Replacements in an antibody Fv against RlpA

The target was the probable endolytic peptidoglycan transglycosylase RlpA from a Marinimicrobia bacterium. Its site spanned several strands and loops, mixing aromatic and charged side chains with exposed backbone. All structures and outcomes here were computed, not measured, and real binding may differ.

Target sequence: MVYKGISSYYGPKFHGKLTANGEIFDMYGVTAAHKEFPFNTVTRVTNENNGKSLIIRINDRGPYVGDRILDCSFGAAKKLGFVSEGTAPVKIEILEWGDGEYMHHD

Starting Fv: VH: EVQLVESGGGLVQPGGSLRLSCAASGFTISDYSMNWVRQAPGKGLEWVSYIHAKSGITYYADSVKGRFTISRDNAKNSLYLQMNSLRAEDTAVYYCARNPLDLFTMTMDWSGGYWGQGTLVTVSS VL: DIVMTQSPLSLPVTPGEPASISCRSSQSLLNLSGDNLLDWYLQKPGQSPQLLIYLASNRASGVPDRFSGSGSGTDFTLKISRVEAEDVGVYYCMQHLRGYTFGQGTRLEIK

Co-folded model of the target and the binder:
């Protein structure tokens, strides 16, 4: 399954806060938020402006406001090459749906 | 026009089983995550179960886990709740409810909650 | 688990006067994208719940502007600037950051 839309990334002020699935957010890690993908869904995200790709795990919820499809960590945005732009058009390929941690916090 | 219609409620003895149905129209049920929410007489709303639109992954409240099974039939555009080992505390009006995200188009619909009118389940000797 | 606590649980109001309902969560409902994952529902007598406010402060389509939501993190408020007879019912807040949890409900009645 393939999705297309705009990705942004979290500002640095959220480092160390809890994600929706209860993990401590590491802004240098490789994670992202989606409105409803099961937690621990594994995706391949491609920045369509430069062709760079990255495997990103979903561990958070959002963004709900605006037309963005994904909100990733600063580390992910750096590896995908869109920190300066702030946003990028992305393609999201589902490699594996998450393990059902959506409603549970451990 | 989006519509959800629950059916299958009724009177059942403790330990019995009942299957609820929710017929959806005006949208494709496999594009939206779906929920069952219940309300005991004179009480508040309690979330019961969820099925994810694309993955089919299911979740249950602790109070019903192991006894209830949520499922859907995409060909009939319908959602189901199989309720086994029923207890008096399961007595409630059961609503089906659609989540606001279309997981095909990735667009949100905030125009209102899409809930059915509910179906009453009474568990009593 | 996230616990949602509403106050008051019963709210008698004279028509034309304001009403205010509080909702508190045991954990912050602010996601890292800056959204507050808190919605308000009204259940009128004999009806299914209807969405009033989404993401703490946004009115759903068709909801009169006398309804407003505010707050962030753990503390949220629903206000009705001038209560009308049609506003009678039970108001629920609901979090959707981790699963779904409703508050106990606030019954608004005309006195």
């Amino acid at each position: 399954m393939v999705y297309k839309g705009i990705s942004s990334y979290y500002g640095p002020k959220f480092h160390g806060k809890l994600t929706a699935n209860g993990e401590i957010f590491d802004m240098y890690g490789v994670t992202a938020a989606h409105k409803e993908f099961p937690f621990n869904t594994v995706t391949r995200v491609t920045n369509e402006n430069n062709g760079k790709s990255l495997i990103i795990r979903i561990n958070d919820r959002g963004p709900y406001v605006g037309d963005r499809i994904l909100d990733c960590s600063f580390g992910a945005a750096k590896k995908l090459g869109f920190v300066s732009e702030g946003t990028a058009p992305v393609k999201i390929e589902i490699l594996e749906w998450g393990d059902g941690e959506y409603m549970h916090h451990d | 026009e989006v519509q959800l219609v629950e059916s299958g409620g009724g009177l059942v003895q403790p330990g019995g089983s009942l299957r609820l149905s929710c017929a959806a129209s005006g949208f494709t049920i496999s594009d939206y995550s779906m929920n069952w929410v219940r309300q005991a007489p004179g009480k508040g709303l309690e979330w019961v179960s969820y099925i994810h639109a694309k993955s089919g992954i299911t979740y249950y409240a602790d109070s019903v886990k192991g006894r209830f099974t949520i499922s859907r039939d995409n060909a009939k555009n319908s959602l189901y709740l199989q309720m086994n080992s029923l207890r008096a505390e399961d007595t409630a009006v059961y609503y089906c409810a659609r989540n606001p995200l279309d997981l095909f188009t990735m667009t949100m619909d905030w125009s209102g909650g899409y809930w059915g009118q509910g179906t009453l389940v009474t568990v009593s000797s | 688990d996230i616990v949602m606590t509403q106050s008051p649980l019963s709210l008698p109001v004279t028509p034309g006067e304001p009403a205010s309902i509080s909702c508190r969560s045991s954990q912050s409902l602010l996601n890292l994208s800056g959204d507050n994952l808190l919605d308000w529902y009204l259940q009128k007598p004999g009806q299914s719940p209807q969405l009033l406010i989404y993401l703490a402060s946004n009115r759903a389509s068709g909801v009169p502007d006398r309804f407003s939501g505010s707050g962030s993190g753990t503390d949220f408020t629903l206000k009705i600037s001038r209560v009308e007879a049609e506003d009678v019912g039970v108001y629920y807040c609901m979090q959707h950051l981790r699963g779904y949890t409703f508050g106990q409900g606030t019954r608004l009645e005309i006195k």

Antibody residues carry H: or L: for the heavy or light chain, and target residues have no prefix. Numbering is sequential along each chain.

When H:S33G/L:N31D was introduced into the starting design, predicted binding was greatly weakened. H:S33 in CDR-H1 had hydrogen-bonded to E36, and L:N31 in CDR-L1 to the R61 backbone. Glycine has no hydroxyl and aspartate lacks the amide donor, so both bonds may have suffered, but the complex could not be modelled reliably.

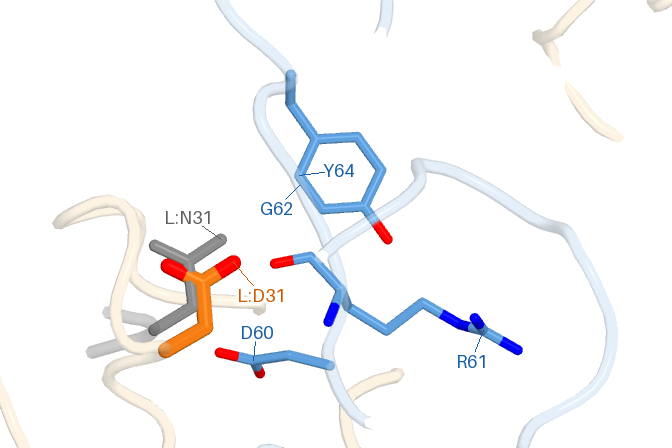
L:N31D near R61 and Y64, with the old side chain gray, the new one orange and target residues blue. Only one of the repeated predictions is pictured each time, with dashes for its possible hydrogen bonds; a bond that most other predictions lack is treated as absent in the text.

The H:M106V/L:L97F replacements sharply reduced predicted affinity. H:M106 in CDR-H3 had lain against Y3, H34 and F37, and L:L97 in CDR-L3 against A20. A short, branched valine may lack the reach needed at H:106, though without a trustworthy pose neither replacement could be singled out.

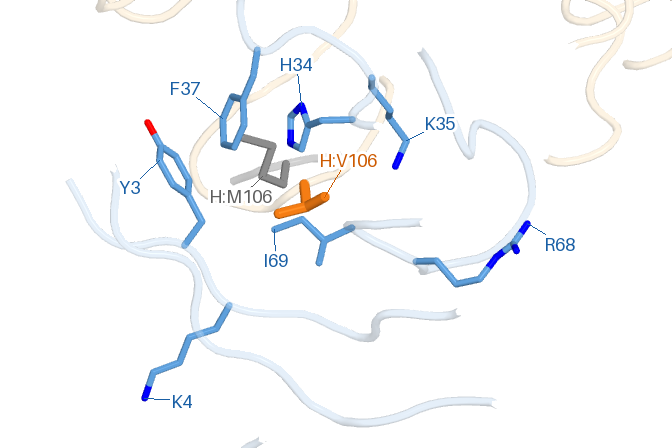
H:M106V among Y3, H34 and F37.

Modelled binding with H:M106Q/L:L97W improved, and this became the working design. The glutamine kept Y3, traded F37 for I69 and hydrogen-bonded to H34, while the tryptophan covered T19 as well as A20. Glutamine offers roughly methionine's length with a polar tip, which may suit this spot. The pair prevailed even though H:Y50 and H:L103 lost contacts with E36, and L:R98 its bond to the A20 backbone.

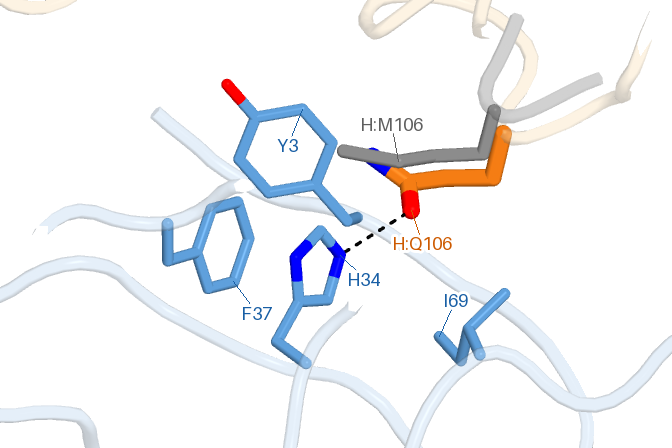
H:M106Q with Y3, H34, F37 and I69.

The L:R98E change seemed to hurt in the prediction. This CDR-L3 arginine had been resting on Y102, whereas glutamate only grazed H105. The lost packing, the reversed charge near the target's acidic tail, or both could have mattered.

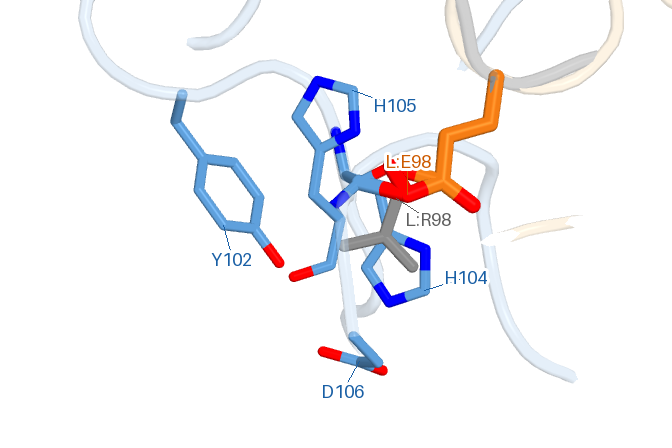
L:R98E beside Y102 and H105.

With H:H52Y/H:I57H/L:R98L in the working design, computed binding was weakened. In CDR-H2, H:H52 had bonded to the E36 backbone and touched E36, P38 and W97; tyrosine kept only P38 and bonded to R61. Histidine at H:57 left P38 for G98 while retaining D99, and leucine at L:98 still met Y102. The new hydrogen bonds apparently did not repay what was lost.

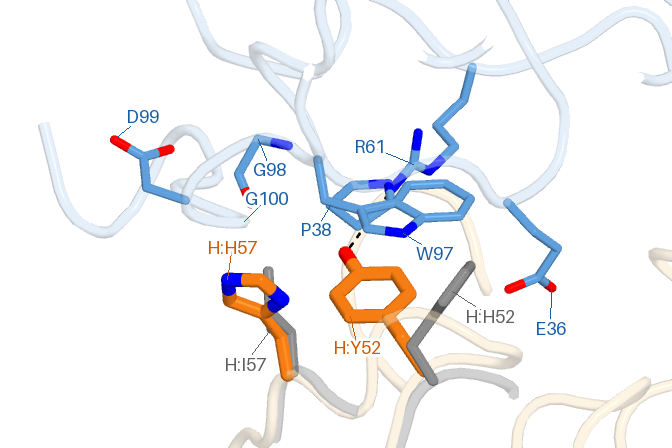
H:H52Y/H:I57H around E36, P38, R61, W97 and G98.

The H:H52F replacement alone enhanced predicted affinity and was carried forward. Phenylalanine gave up the backbone hydrogen bond but kept the packing on E36, P38 and W97 and added F37, while H:Y59 gained Y102. This largely nonpolar patch seemed to prefer a plain hydrophobic ring to one bearing polar atoms.

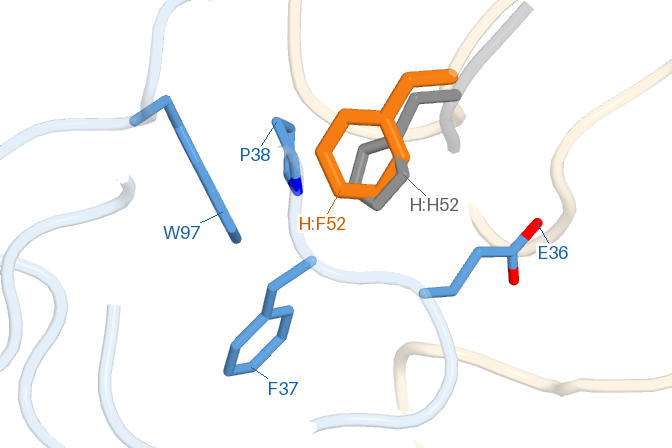
H:H52F against E36, F37, P38 and W97.

Predicted binding with H:F52I/L:R98M worsened. Isoleucine retained only P38 of the ring's four partners, suggesting that hydrophobicity without a broad, flat face was insufficient. L:R98, again bonded to the A20 backbone in the working design, became a methionine lying against Y102. Either loss could have been responsible.

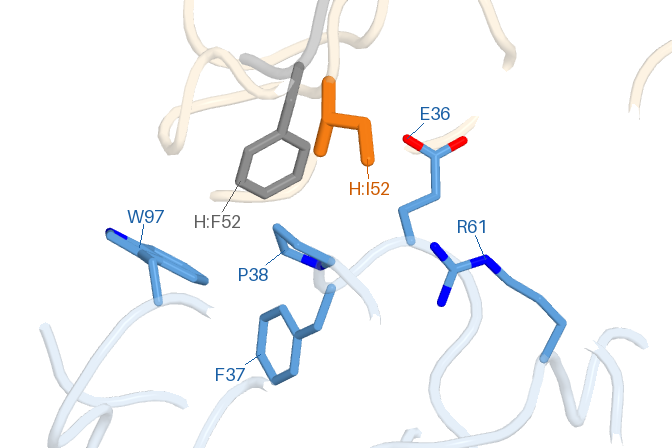
H:F52I near E36, F37, P38 and W97.

The H:L101N/H:Q106V change was predicted to hurt badly, and no dependable pose emerged. In CDR-H3, H:L101 had lain along K35 and E36, where asparagine would offer less nonpolar surface. Valine could not reproduce glutamine's bond to H34. It had now featured in two large setbacks at H:106, although never alone.

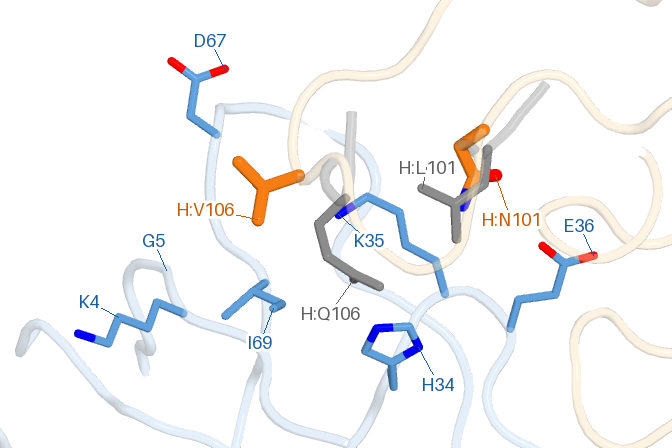
H:L101N/H:Q106V laid onto the earlier design's pose, near H34, K35, E36 and I69.

When H:S33K/H:Y50L/L:L32F was introduced, modelled binding was much weakened. Lysine turned serine's hydrogen bond with E36 into a salt bridge, and leucine lost tyrosine's marginal touch there. Phenylalanine at L:32 kept the same partners, Y10, F14, K17, T19 and F25. However, H:F52 came away from F37 and W97, so accommodating the long lysine may have disturbed neighbouring packing.

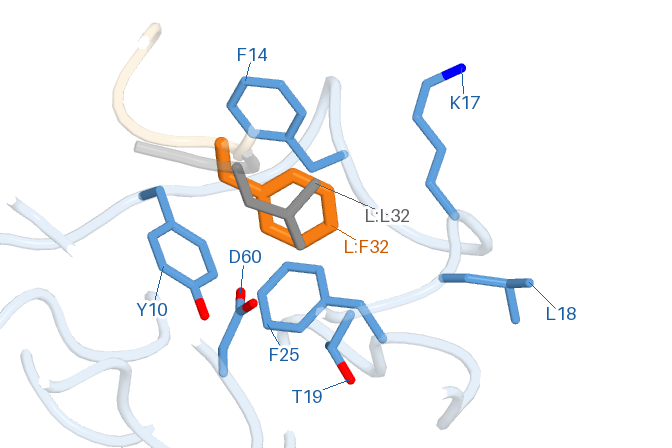
L:L32F among Y10, F14, T19 and F25.

The H:K54L/H:L101D replacements greatly reduced expected affinity. H:K54 in CDR-H2 had touched M1 and W97, and H:L101 had covered K35 and E36. An aspartate so near E36 might be repelled, but the structure was too uncertain to confirm this.

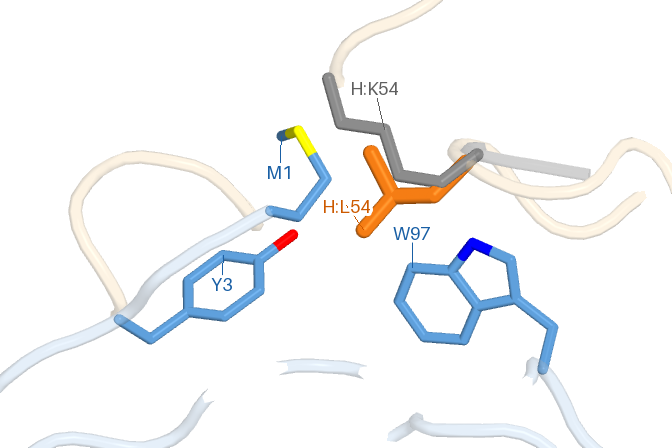
H:K54L beside M1, Y3 and W97.

Computed binding with H:I57V/L:H96F improved, and both replacements joined the working design. Valine preserved isoleucine's contacts with P38 and D99. In CDR-L3, histidine had made no consistent contact, whereas phenylalanine reached Y64, which H:M108 relinquished. The new aromatic pairing was a plausible source of the gain, though it was not tested separately.

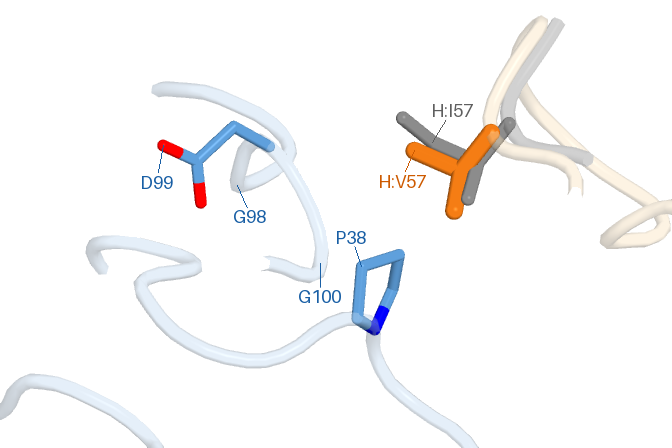
H:I57V next to P38 and D99.

The H:V57L/H:M108Y/L:S33Y change seemed to hurt predicted binding severely. Leucine kept P38 but lost D99, and tyrosine at H:108 added Y64 to K35. Tyrosine at L:33 retained serine's P63 contact and D71 bond while reaching Y10 and G62. Elsewhere, L:N31 lost its R61 bond and H:Y59 left G100 and Y102, so the added bulk may have displaced other parts of the interface.

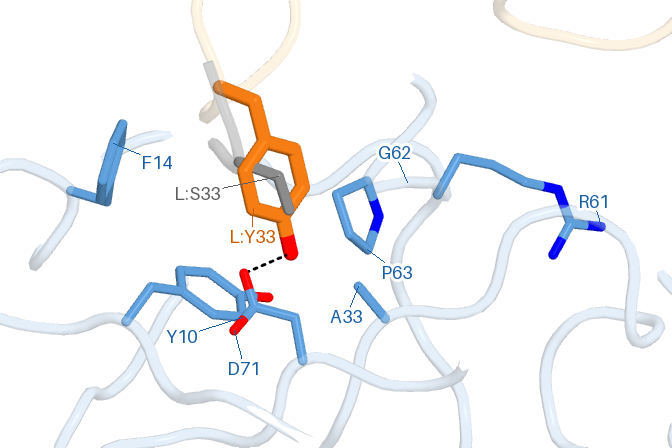
L:S33Y with Y10, G62, P63 and D71.

When H:Y59I/H:L101Y/L:W97V was introduced, predicted binding improved, giving a new working design. Isoleucine in CDR-H2 still touched G100 but lost the bond to its backbone and the Y102 contact. Tyrosine kept K35 and E36, and valine kept only A20. Elsewhere, H:Y50 regained its E36 bond, H:L103 met Y3, H:Q106 exchanged H34 and I69 for a bond to the K4 backbone, and H:F52 left W97. The replaced residues' own contacts did not explain the gain, which may have come from this wider resettling.

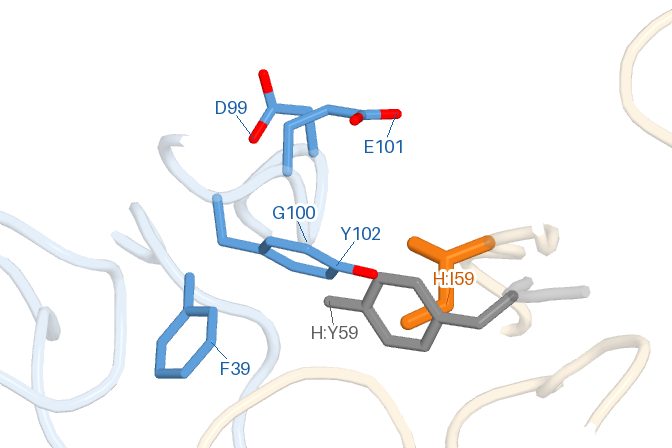
H:Y59I near G100 and Y102.

The H:M108N/L:N31T replacements reduced modelled affinity. Methionine had by now spanned K35 and Y64 again, but asparagine merely brushed K35. Threonine hardly reached R61 and lost the backbone bond. Both new side chains were probably too short to do their predecessors' work.

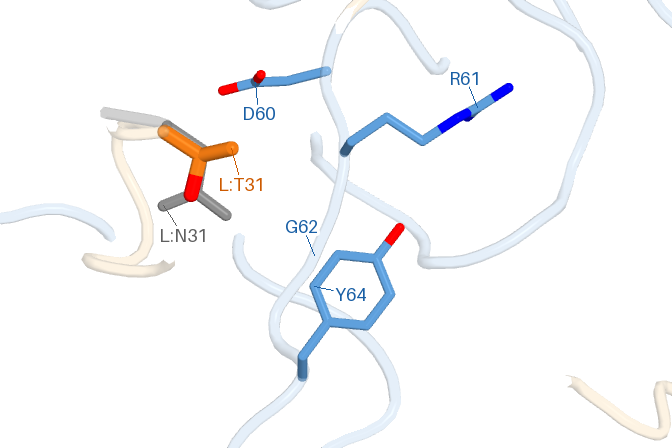
L:N31T beside D60, R61 and Y64.

Expected binding with H:S55D/L:L32I worsened. Aspartate in CDR-H2 stayed against W97, and isoleucine added K17, L18 and T19 to leucine's partners. Yet H:V57 lost D99, L:S33 lost P63 and L:F96 lost Y64. The branched isoleucine may have shifted the light chain loops, or a charge beside W97 may have been costly.

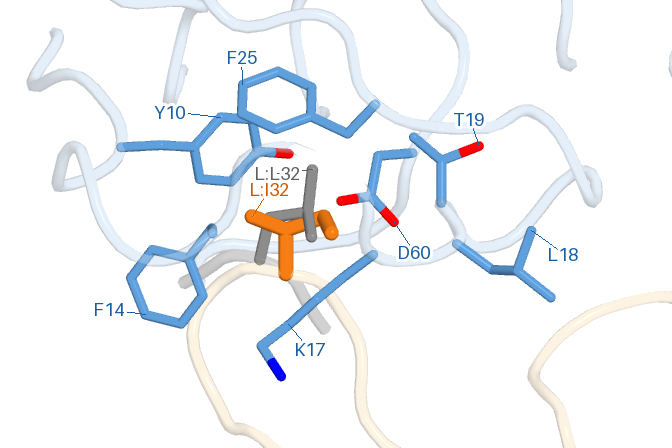
L:L32I among Y10, F14, K17, L18, T19 and F25.

The L:S33L/L:R98T change appeared to hurt in the model. Leucine abandoned P63 and the D71 bond for Y10 and F14. Threonine kept Y102 but lost N21 and A20, including the backbone bond, and H:F52 slipped off E36 and F37. New contacts apparently could not make up for these polar anchors and the disturbed packing.

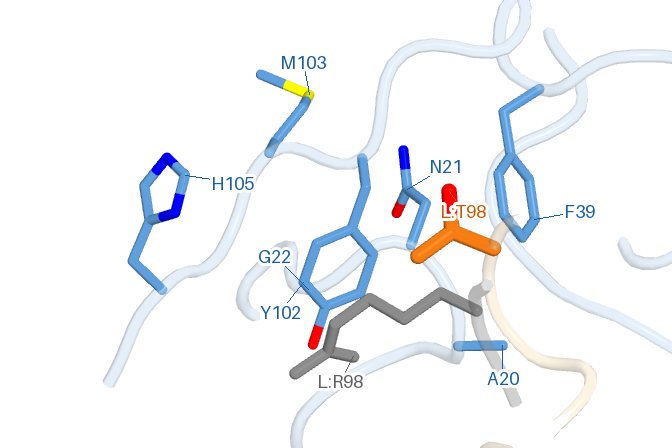
L:R98T near A20, N21 and Y102.

The best design overall carried H:H52F/H:I57V/H:Y59I/H:L101Y/H:M106Q/L:H96F/L:L97V. It was predicted to bind far better than the start, with a confidently modelled interface.

Final Fv: VH: EVQLVESGGGLVQPGGSLRLSCAASGFTISDYSMNWVRQAPGKGLEWVSYIFAKSGVTIYADSVKGRFTISRDNAKNSLYLQMNSLRAEDTAVYYCARNPYDLFTQTMDWSGGYWGQGTLVTVSS VL: DIVMTQSPLSLPVTPGEPASISCRSSQSLLNLSGDNLLDWYLQKPGQSPQLLIYLASNRASGVPDRFSGSGSGTDFTLKISRVEAEDVGVYYCMQFVRGYTFGQGTRLEIK

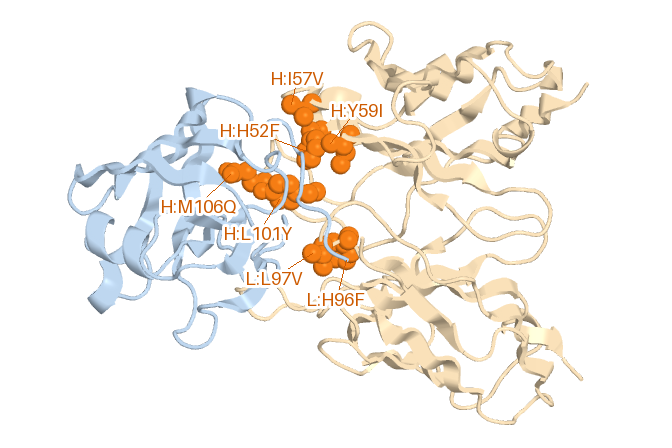
The final complex, with the target pale blue, the binder pale orange and side chains differing from the start as orange spheres.

On the heavy chain, the predictions favored hydrogen bonds to E36 from H:S33, H:Y50 and H:N99, with phenylalanine at H:52 over F37 and P38, the only gain traced to a single replacement. They also favored a sizeable uncharged residue at H:101 along K35 and E36, glutamine at H:106 beside Y3, and methionine at H:108.

On the light chain, they favored leucine at L:32 against Y10, F14 and F25, phenylalanine at L:96 against Y64, and three polar anchors: L:N31 to the R61 backbone, L:S33 to D71 and L:R98 to the A20 backbone. Every design that replaced this arginine fared worse. Other things to avoid, judged only from combined replacements, were valine at H:106, small polar residues at H:101, glycine or lysine at H:33, and bulk at L:33, where extra local packing came with losses elsewhere.